The target is a Knr4/Smi1-like domain-containing protein from Gimesia.

Target sequence: MSISKPVRQEEMLPPFEKIGEENWSQKLRKLLNSFDIPLPAPVSSAEIQEREQALALTFPVPLKTFLLEFGPISFDYVELLPPSQISRATELWFADKLDENPVDYLIVANAGGPDNQFVIELKNGHCLLARHDSAKLESCVTCFDDLIRISCIGLYTGYYGWDDLELVEMQSKLMQELFGVIL

Starting minibinder sequence: MEKSSIESLFEFLLAERYKAIARRLGSEEAYAEQEEVYRRLRRGEIDSEEFARRMREIIERARR

Modelled complex:
């Protein structure tokens, strides 16, 4: 048995604050191994450079750093795309329904399927949810690092069951405390 | 206080998880009920506690 069911929200804290900090990848590997999450092959810098050239942009540094270390991993809420599938948000099938021109947003992950996707606003690194049934890109977190950290927290309800109401409530409180309302 | 964007994201993600359970059980009825419960949450007709309770009740009925 690789992981004990958490009884306090502090037991679900993500293992790092920033991608690129000391031992961030080692800490994340330990967590993923505890949940038996398979690791894909890391992507090469050449693959990233080729895609950046094709899109005429530079990937945000945390995304690039993550892809080089873990590749297009999928765990919990986030299904990270390989570089060949990372595109400008004008490629969303519902892009013409959006309130704004999404050309400077980068599609980086599926959010539980291909009809709703996470995007990064290139000018500031903010992550947003692009929903097929909404004209507005919905703010989520201010950086890609935190998008990965949300998936880390989500592993616990994915592992112990979605009908454990105490666990779900602890997860919700933790996400609010780490990424939500500032009092 | 207005609902935060992270709270809205969490509610979306949780709804997707419950609907995935309904799909694994093969229950189109449960799936449709859960979509409506999420829509009520989005419209402000129910709060997050009631949302979670109703989503669980739908799955419990579908398992029986």
């Amino acid at each position: 048995m690789s992981i004990s069911k958490p009884v306090r929200q502090e037991e679900m804290l993500p293992p790092f604050e920033k991608i690129g900090e000391e031992n961030w990848s080692q800490k994340l590997r330990k967590l993923l191994n505890s949940f038996d999450i398979p690791l894909p092959a890391p992507v090469s810098s050449a693959e990233i450079q080729e895609r950046e050239q094709a899109l005429a942009l530079t990937f945000p540094v945390p995304l690039k750093t993550f892809l080089l270390e873990f590749g297009p991993i999928s765990f919990d809420y986030v299904e990270l795309l390989p570089p060949s599938q990372i595109s400008r948000a004008t490629e969303l099938w519902f892009a013409d329904k959006l309130d704004e021109n999404p050309v400077d947003y980068l599609i980086v992950a599926n959010a539980g399927g291909p009809d709703n996707q996470f995007v990064i606003e290139l000018k500031n690194g903010h992550c947003l949810l692009a929903r097929h049934d909404s004209a507005k890109l919905e703010s989520c977190v201010t950086c890609f690092d935190d998008l990965i950290r949300i998936s880390c927290i989500g592993l616990y309800t994915g592992y112990y069951g979605w009908d454990d109401l105490e666990l779900v409530e602890m997860q919700s409180k933790l996400m609010q405390e780490l990424f939500g309302v500032i009092l | 206080m207005e609902k935060s964007s992270i709270e809205s994201l969490f509610e979306f993600l949780l709804a997707e998880r419950y609907k995935a359970i309904a799909r694994r059980l093969g229950s189109e009825e449960a799936y449709a009920e859960q979509e409506e419960v999420y829509r009520r949450l989005r419209r402000g007709e129910i709060d997050s506690e009631e949302f979670a309770r109703r989503m669980r009740e739908i799955i419990e009925r579908a398992r029986r």

Every structure and every effect on binding described here was predicted by computer, not measured.

The first round made the swap F12L, which gave a poorer predicted binder than the starting design. F12, on the binder's first helix, had rested against the target's N116, L129 and R131, and the variant could not be placed on the target with confidence. Leucine is hydrophobic too, but probably covered this patch less well than a broad, flat ring. F12 stayed.

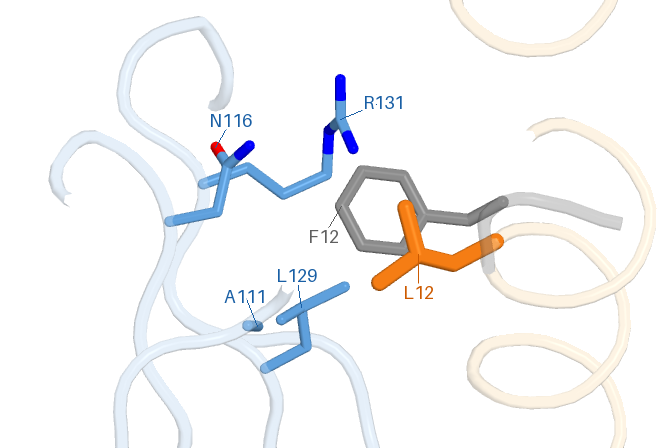
F12L is shown near the target's N116, L129 and R131, with the old side chain gray, the new one orange and target residues blue. In every panel, a dashed line is a polar contact in that particular model; the description keeps to bonds found in a majority of the models.

Round 2 combined F12M, R17Q, R24Q and R42K, and scored below the starting design. The binder's R17 had formed a salt bridge with target D76 and hydrogen bonds to Y77, T157 and the G154 backbone. R42, on the second helix, had paired with target E138, while R24 only grazed W162. Losing the charge at 17 or the ring at 12 could explain the uncertain pose, but neither was isolated here. The swaps were dropped.

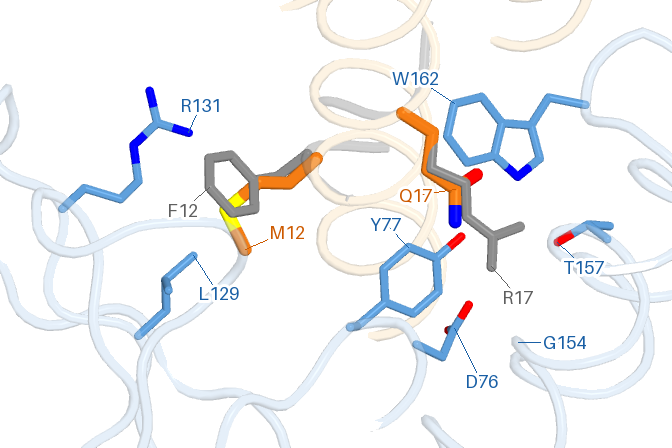
R17Q and F12M are shown with target D76, Y77, L129 and R131, the variant laid onto the earlier pose.

In round 3, R63N was predicted to diminish binding and was not kept. R63, at the end of the binder's third helix, had made a salt bridge with target D163. No reliable pose emerged, perhaps because asparagine is both too short and uncharged to serve that acidic loop.

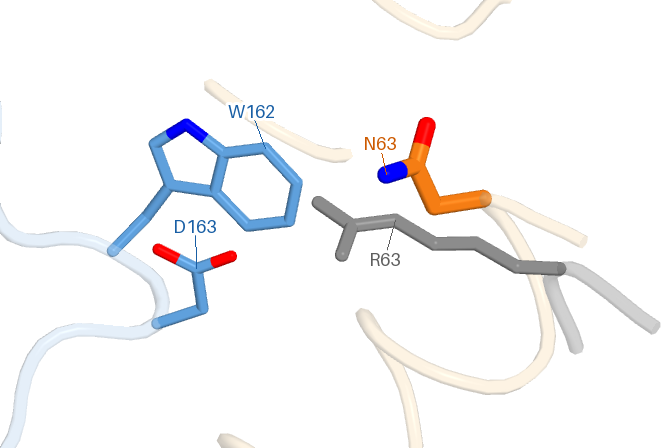
R63N is shown beside target W162 and D163.

Round 4 tried S5P, which was computed to be favorable. Like the serine, the proline lay against target S139, while contact with target W162 passed from the binder's A20 to its Y18. Those changes do not clearly explain the gain. Position 5 begins the first helix, where proline fits well and may steady the backbone. This variant became the working design.

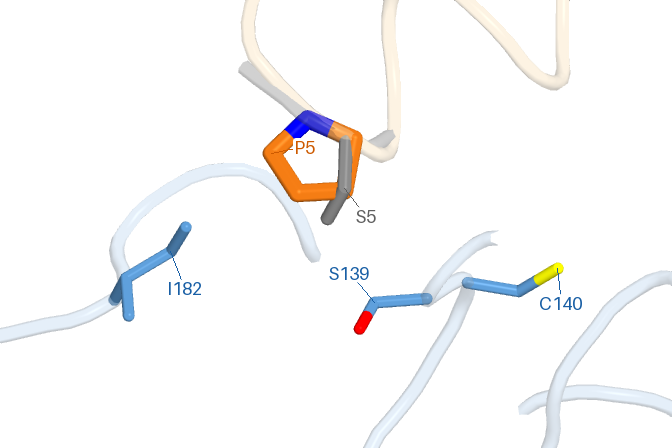
S5P is shown with target S139, C140 and I182.

With L14F, round 5 produced a poorer predicted binder, and the leucine stayed. L14, on the first helix, had packed against V168 on a target helix. The variant's placement was uncertain, but a larger, stiffer ring may have crowded the space between the helices.

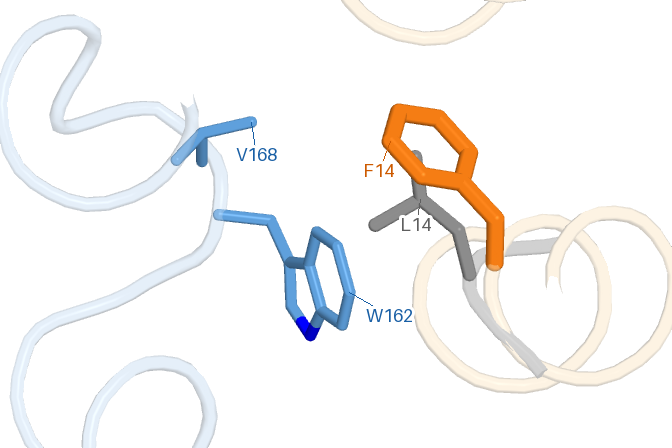
L14F is shown near target W162 and V168.

R63H, in round 6, scored far below the working design and was discarded. The salt bridge to target D163 was again at stake, and again no dependable complex was modelled. Histidine is short and mostly neutral at physiological pH, so its result and asparagine's both suggested that this site preferred a long, positive side chain.

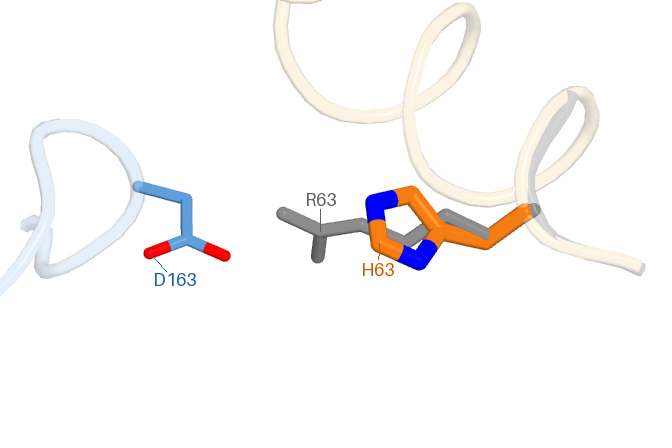
R63H is shown with target D163, the variant laid onto the earlier pose.

Round 7 brought together S4I, L13I, R17G and R63K, a set predicted to diminish binding sharply. The binder's S4 had hydrogen-bonded to target Q176, L13 had leaned on Y77, and R17 and R63 had paired with D76 and D163. Glycine removes the whole R17 side chain and tends to loosen a helix, making it a plausible cause. With no trustworthy pose, however, the effects could not be separated, and the set was left behind.

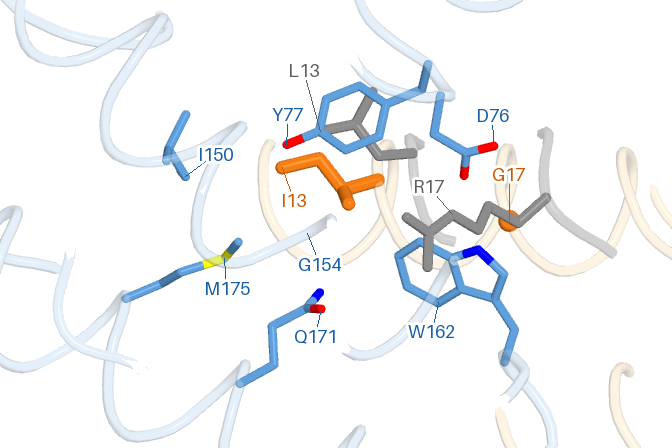
R17G and L13I are shown among target D76, Y77, I150, G154 and W162.

In round 8, I6R, F10H, R17A and R63N together made a much poorer predicted binder. The binder's I6 had packed on target M175, Q176, F179 and G180, and F10 on V168, Q171, S172 and M175. The swaps made this largely nonpolar face of the first helix more polar and removed the arginines that paired with target D76 and D163. Any of these might have left the pose unresolved, and none was kept.

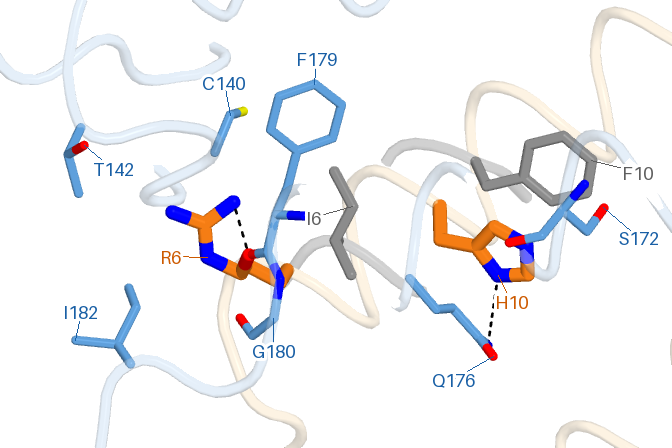
I6R and F10H are shown near target S172, Q176, F179 and G180.

Round 9 tested I6R alone, and it was computed to be strongly unfavorable. No convincing arrangement replaced the isoleucine's packing against target M175 and F179. Burying a charge among such side chains is costly, which probably explains why this swap was damaging even by itself. The working design kept I6.

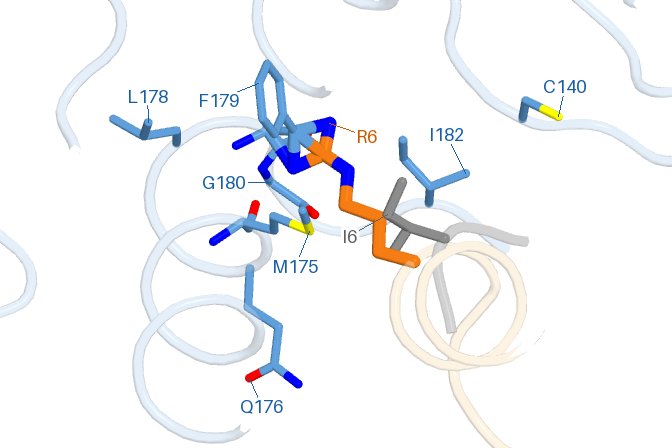
I6R is shown with target M175, Q176, F179 and G180.

The swaps of round 10, K19M, A32R, R43N and A52V, scored below the working design and were set aside. These positions were spread over all three binder helices, and none had touched the target consistently, so contacts do not explain the result or the uncertain pose. An effect on the binder's own fold is possible, since asparagine and valine are relatively poor helix formers.

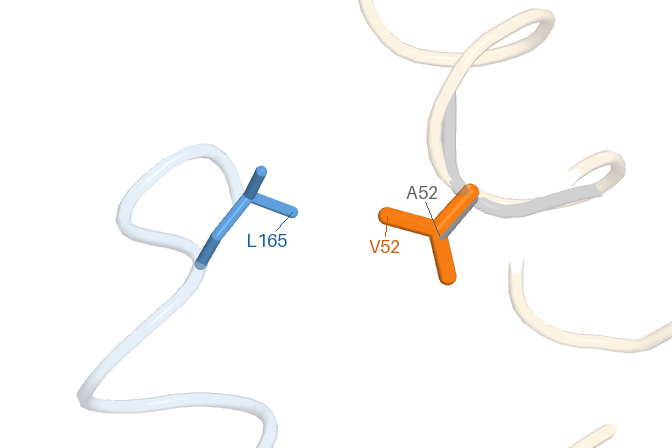
A52V is shown with target L165, the variant laid onto the earlier pose.

Round 11 introduced L13F, R24K, Y38F and R42H, which were predicted to diminish binding greatly. On the binder's second helix, Y38 had hydrogen-bonded to target R131, and R42, though near that like charge, had paired with E138. Phenylalanine lacks tyrosine's hydroxyl, and histidine is a weak partner for an acid. Position 13 also gained bulk where it had met target Y77, while R24 had made no lasting contact. The complex was too uncertain to single out a cause, and nothing was carried forward.

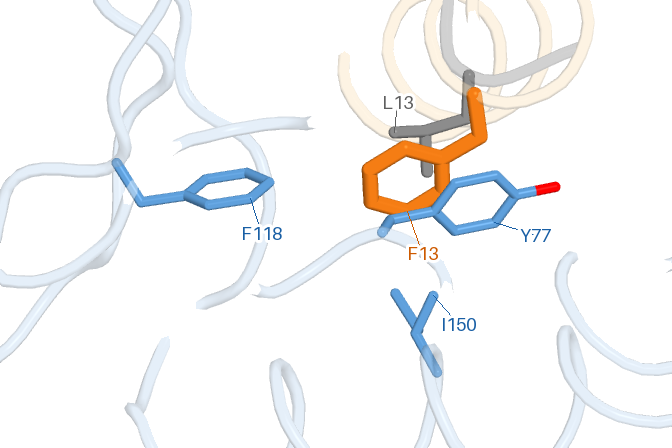
L13F is shown with target Y77, F118 and I150.

F10V, R17E, R56T and R63V made up round 12 and yielded a poorer predicted binder. R17E put a negative charge where the binder had faced target D76, inviting repulsion. The other swaps shortened side chains that had reached target M175 (from F10), L165 (from R56) and D163 (from R56 and R63). All three new residues also branch next to the backbone, which helices tolerate poorly. The variant had no well-defined pose and was dropped.

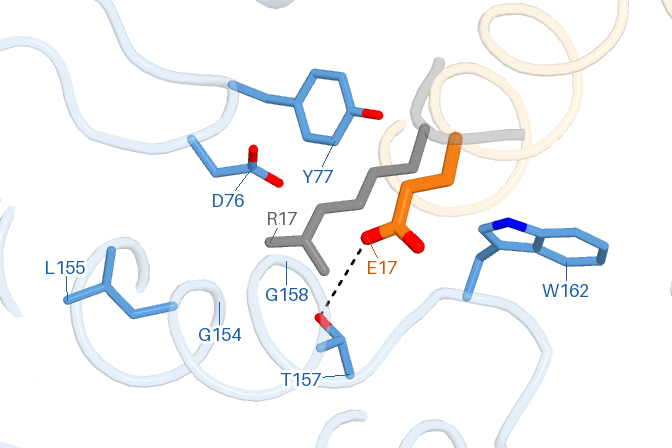
R17E is shown near target D76, Y77, T157 and W162.

Round 13 applied I6T, Y18K, I21L and R42N, and the combination scored well below the working design. Threonine offered less nonpolar surface where the binder's I6 had met target M175 and F179. Y18 and I21 had both packed on target W162, with Y18 also bonding to its backbone, and R42 had paired with E138. Several patches may have weakened together, though the doubtful pose left this open. The working design was unchanged.

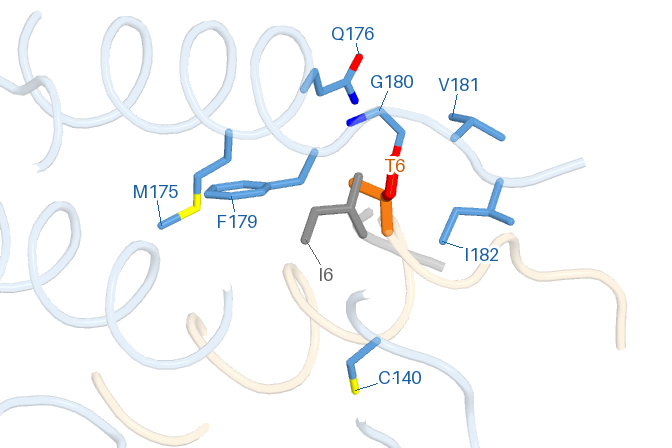
I6T is shown with target M175, Q176, F179 and G180.

In round 14, I6Y, E7D, S8V and I21M were together predicted to boost binding. The binder shifted on the target. Y6 left I6's contacts with target M175, Q176 and G180, kept F179, and now packed on V141, D146 and I150 while hydrogen-bonding to T142 and D146. Tyrosine plausibly suited this mixed site because it pairs a nonpolar ring with a polar tip.

Where the binder's E7 had only brushed target Q176, D7 lay against V181 and I182 and bonded to the I182 backbone. V8 met target E138, which S8 had not, and the flexible M21 extended beyond W162 to D163 and L165. In the new pose, the binder's P5, L9 and F10 picked up target C140, I150 and V181 respectively, while F10 lost V168 and Y18 lost W162. No single swap could be credited, and all four entered the working design.

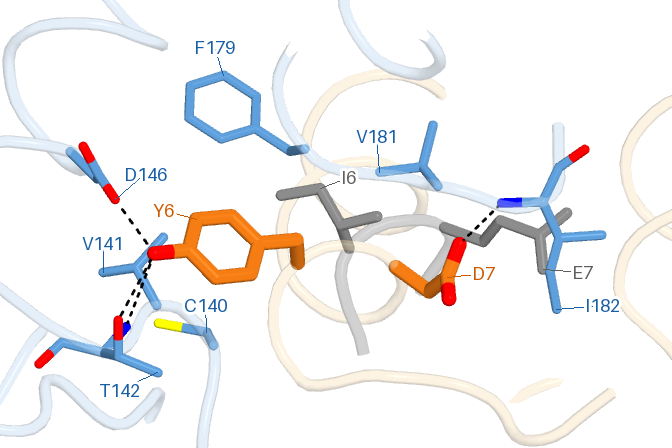
I6Y and E7D are shown with target T142, D146, F179, V181 and I182.

Round 15 made the swaps F12V, M21I, S48N and E60M, which were computed to be highly unfavorable. The binder's F12 had by now settled on target A111 and L129, and valine offered far less surface there. Isoleucine at 21 probably lacked methionine's reach toward target D163 and L165. On the third helix, S48 had touched target L183 and E60 had skimmed L165. No clear pose showed which change mattered, and all were discarded.

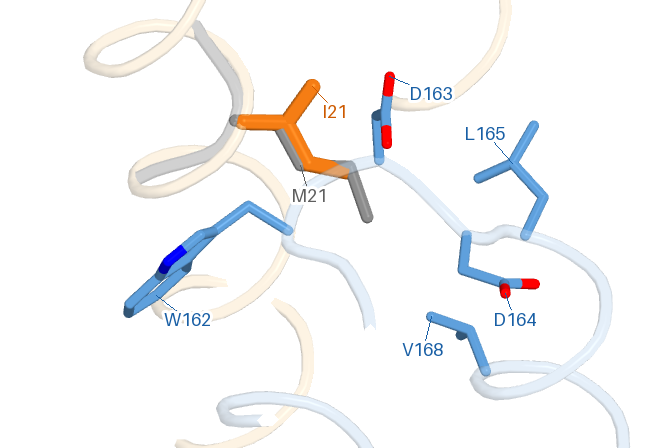
M21I is shown with target W162, D163 and L165, the variant laid onto the earlier pose.

D7W, in round 16, gave a far poorer predicted binder. The tryptophan packed on target V181 and L183 but gave up aspartate's hydrogen bond to the I182 backbone. The binder's F10 also lost V181 and L183, and its R24 lost W162. New contacts from S4 to target V181 and from the Y6 backbone to that of C140 did not compensate. The bulky ring seemed to take surface from its neighbor while sacrificing a polar anchor, so D7 stayed.

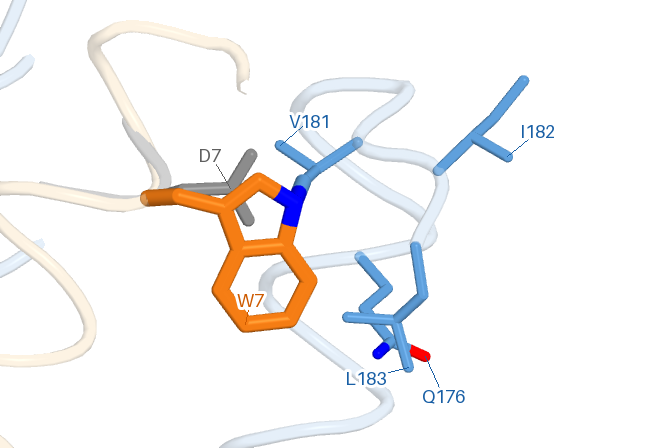
D7W is shown with target V181, I182 and L183.

Round 17 combined E2A, Y6G, D7E and M21I, and scored far below the working design. Glycine erased the ring and hydroxyl with which the binder's Y6 had engaged target I150, F179, T142 and D146, a likely reason that no credible pose remained. Glutamate may also have been too long to copy D7's bond to target I182, and position 21 again lost reach. The binder's E2 had hardly met the target. None of the swaps was retained.

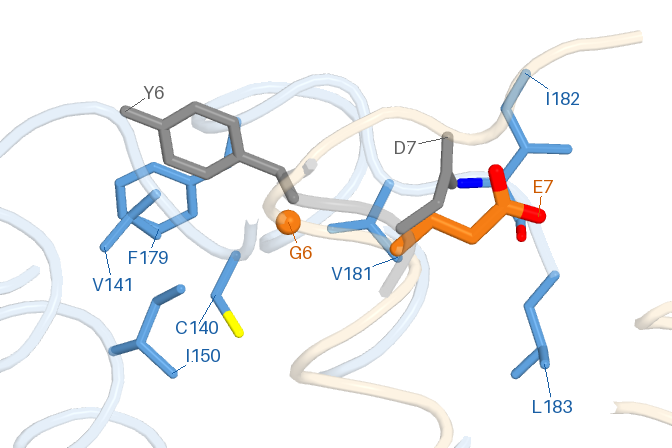
Y6G and D7E are shown near target V141, I150, F179 and I182.

In round 18, F10L, E16Q, A20S and R63K produced a better predicted binder. L10 kept the phenylalanine's contacts with target Q171, S172, M175, V181 and L183, so a ring was not required there. Q16 lay on target Y77 as E16 had, and S20 came just within reach of it. K63 kept the hydrogen bond to the target's D163 backbone but not the salt bridge, which was evidently dispensable in this setting.

The binder's Y18 also gained target V168, and I59 and E60 packed on L165. That added packing may have helped, as might removing the acid at 16 from the vicinity of target D76, but no swap was tested alone. All four were kept.

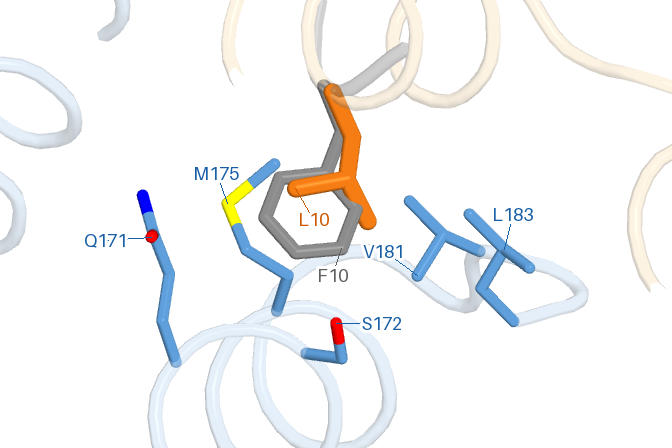
F10L is shown with target Q171, S172, M175, V181 and L183.

The round 18 design was the best overall. It carried the swaps from rounds 4, 14 and 18, had a confidently modelled interface, and was a far better predicted binder than the start.

Final sequence: MEKSPYDVLLEFLLAQRYKSMARRLGSEEAYAEQEEVYRRLRRGEIDSEEFARRMREIIERAKR

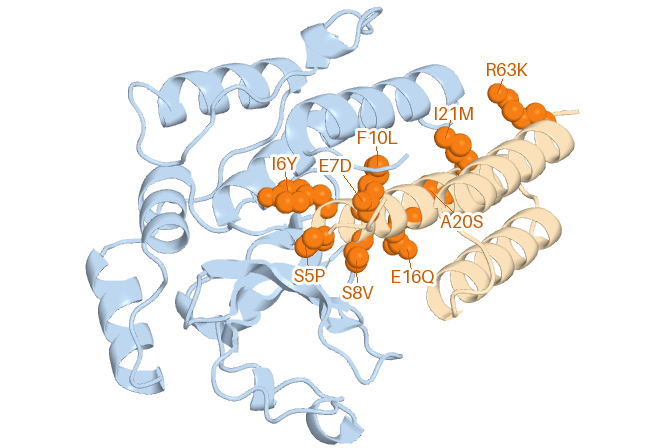
The final complex is shown with the target pale blue, the binder pale orange and side chains that differ from the start as orange spheres.

For this target, the predictions favor a binder whose first helix carries most of the interface. They favor proline at its start, tyrosine at 6 to combine packing with hydrogen bonds to target T142 and D146, and a small aspartate at 7 for the I182 backbone. Hydrophobic side chains suit positions 9, 10, 13 and 14, with an aromatic ring at 12 against target L129 and methionine at 21 reaching W162 and L165. Arginine at 17 appears well matched to target D76 and T157, although it was only ever replaced alongside other swaps. In support, the modelled complex uses binder Y38 against target R131, R42 against D133, third-helix packing on L165, and a long, basic residue at 63 by the D163 loop.

The clearest things to avoid, each predicted to be unfavorable on its own, are arginine at 6, tryptophan at 7, leucine at 12, phenylalanine at 14, and asparagine or histidine at 63. The combined swaps argue more tentatively against shrinking position 6 or removing the positive charge at 17.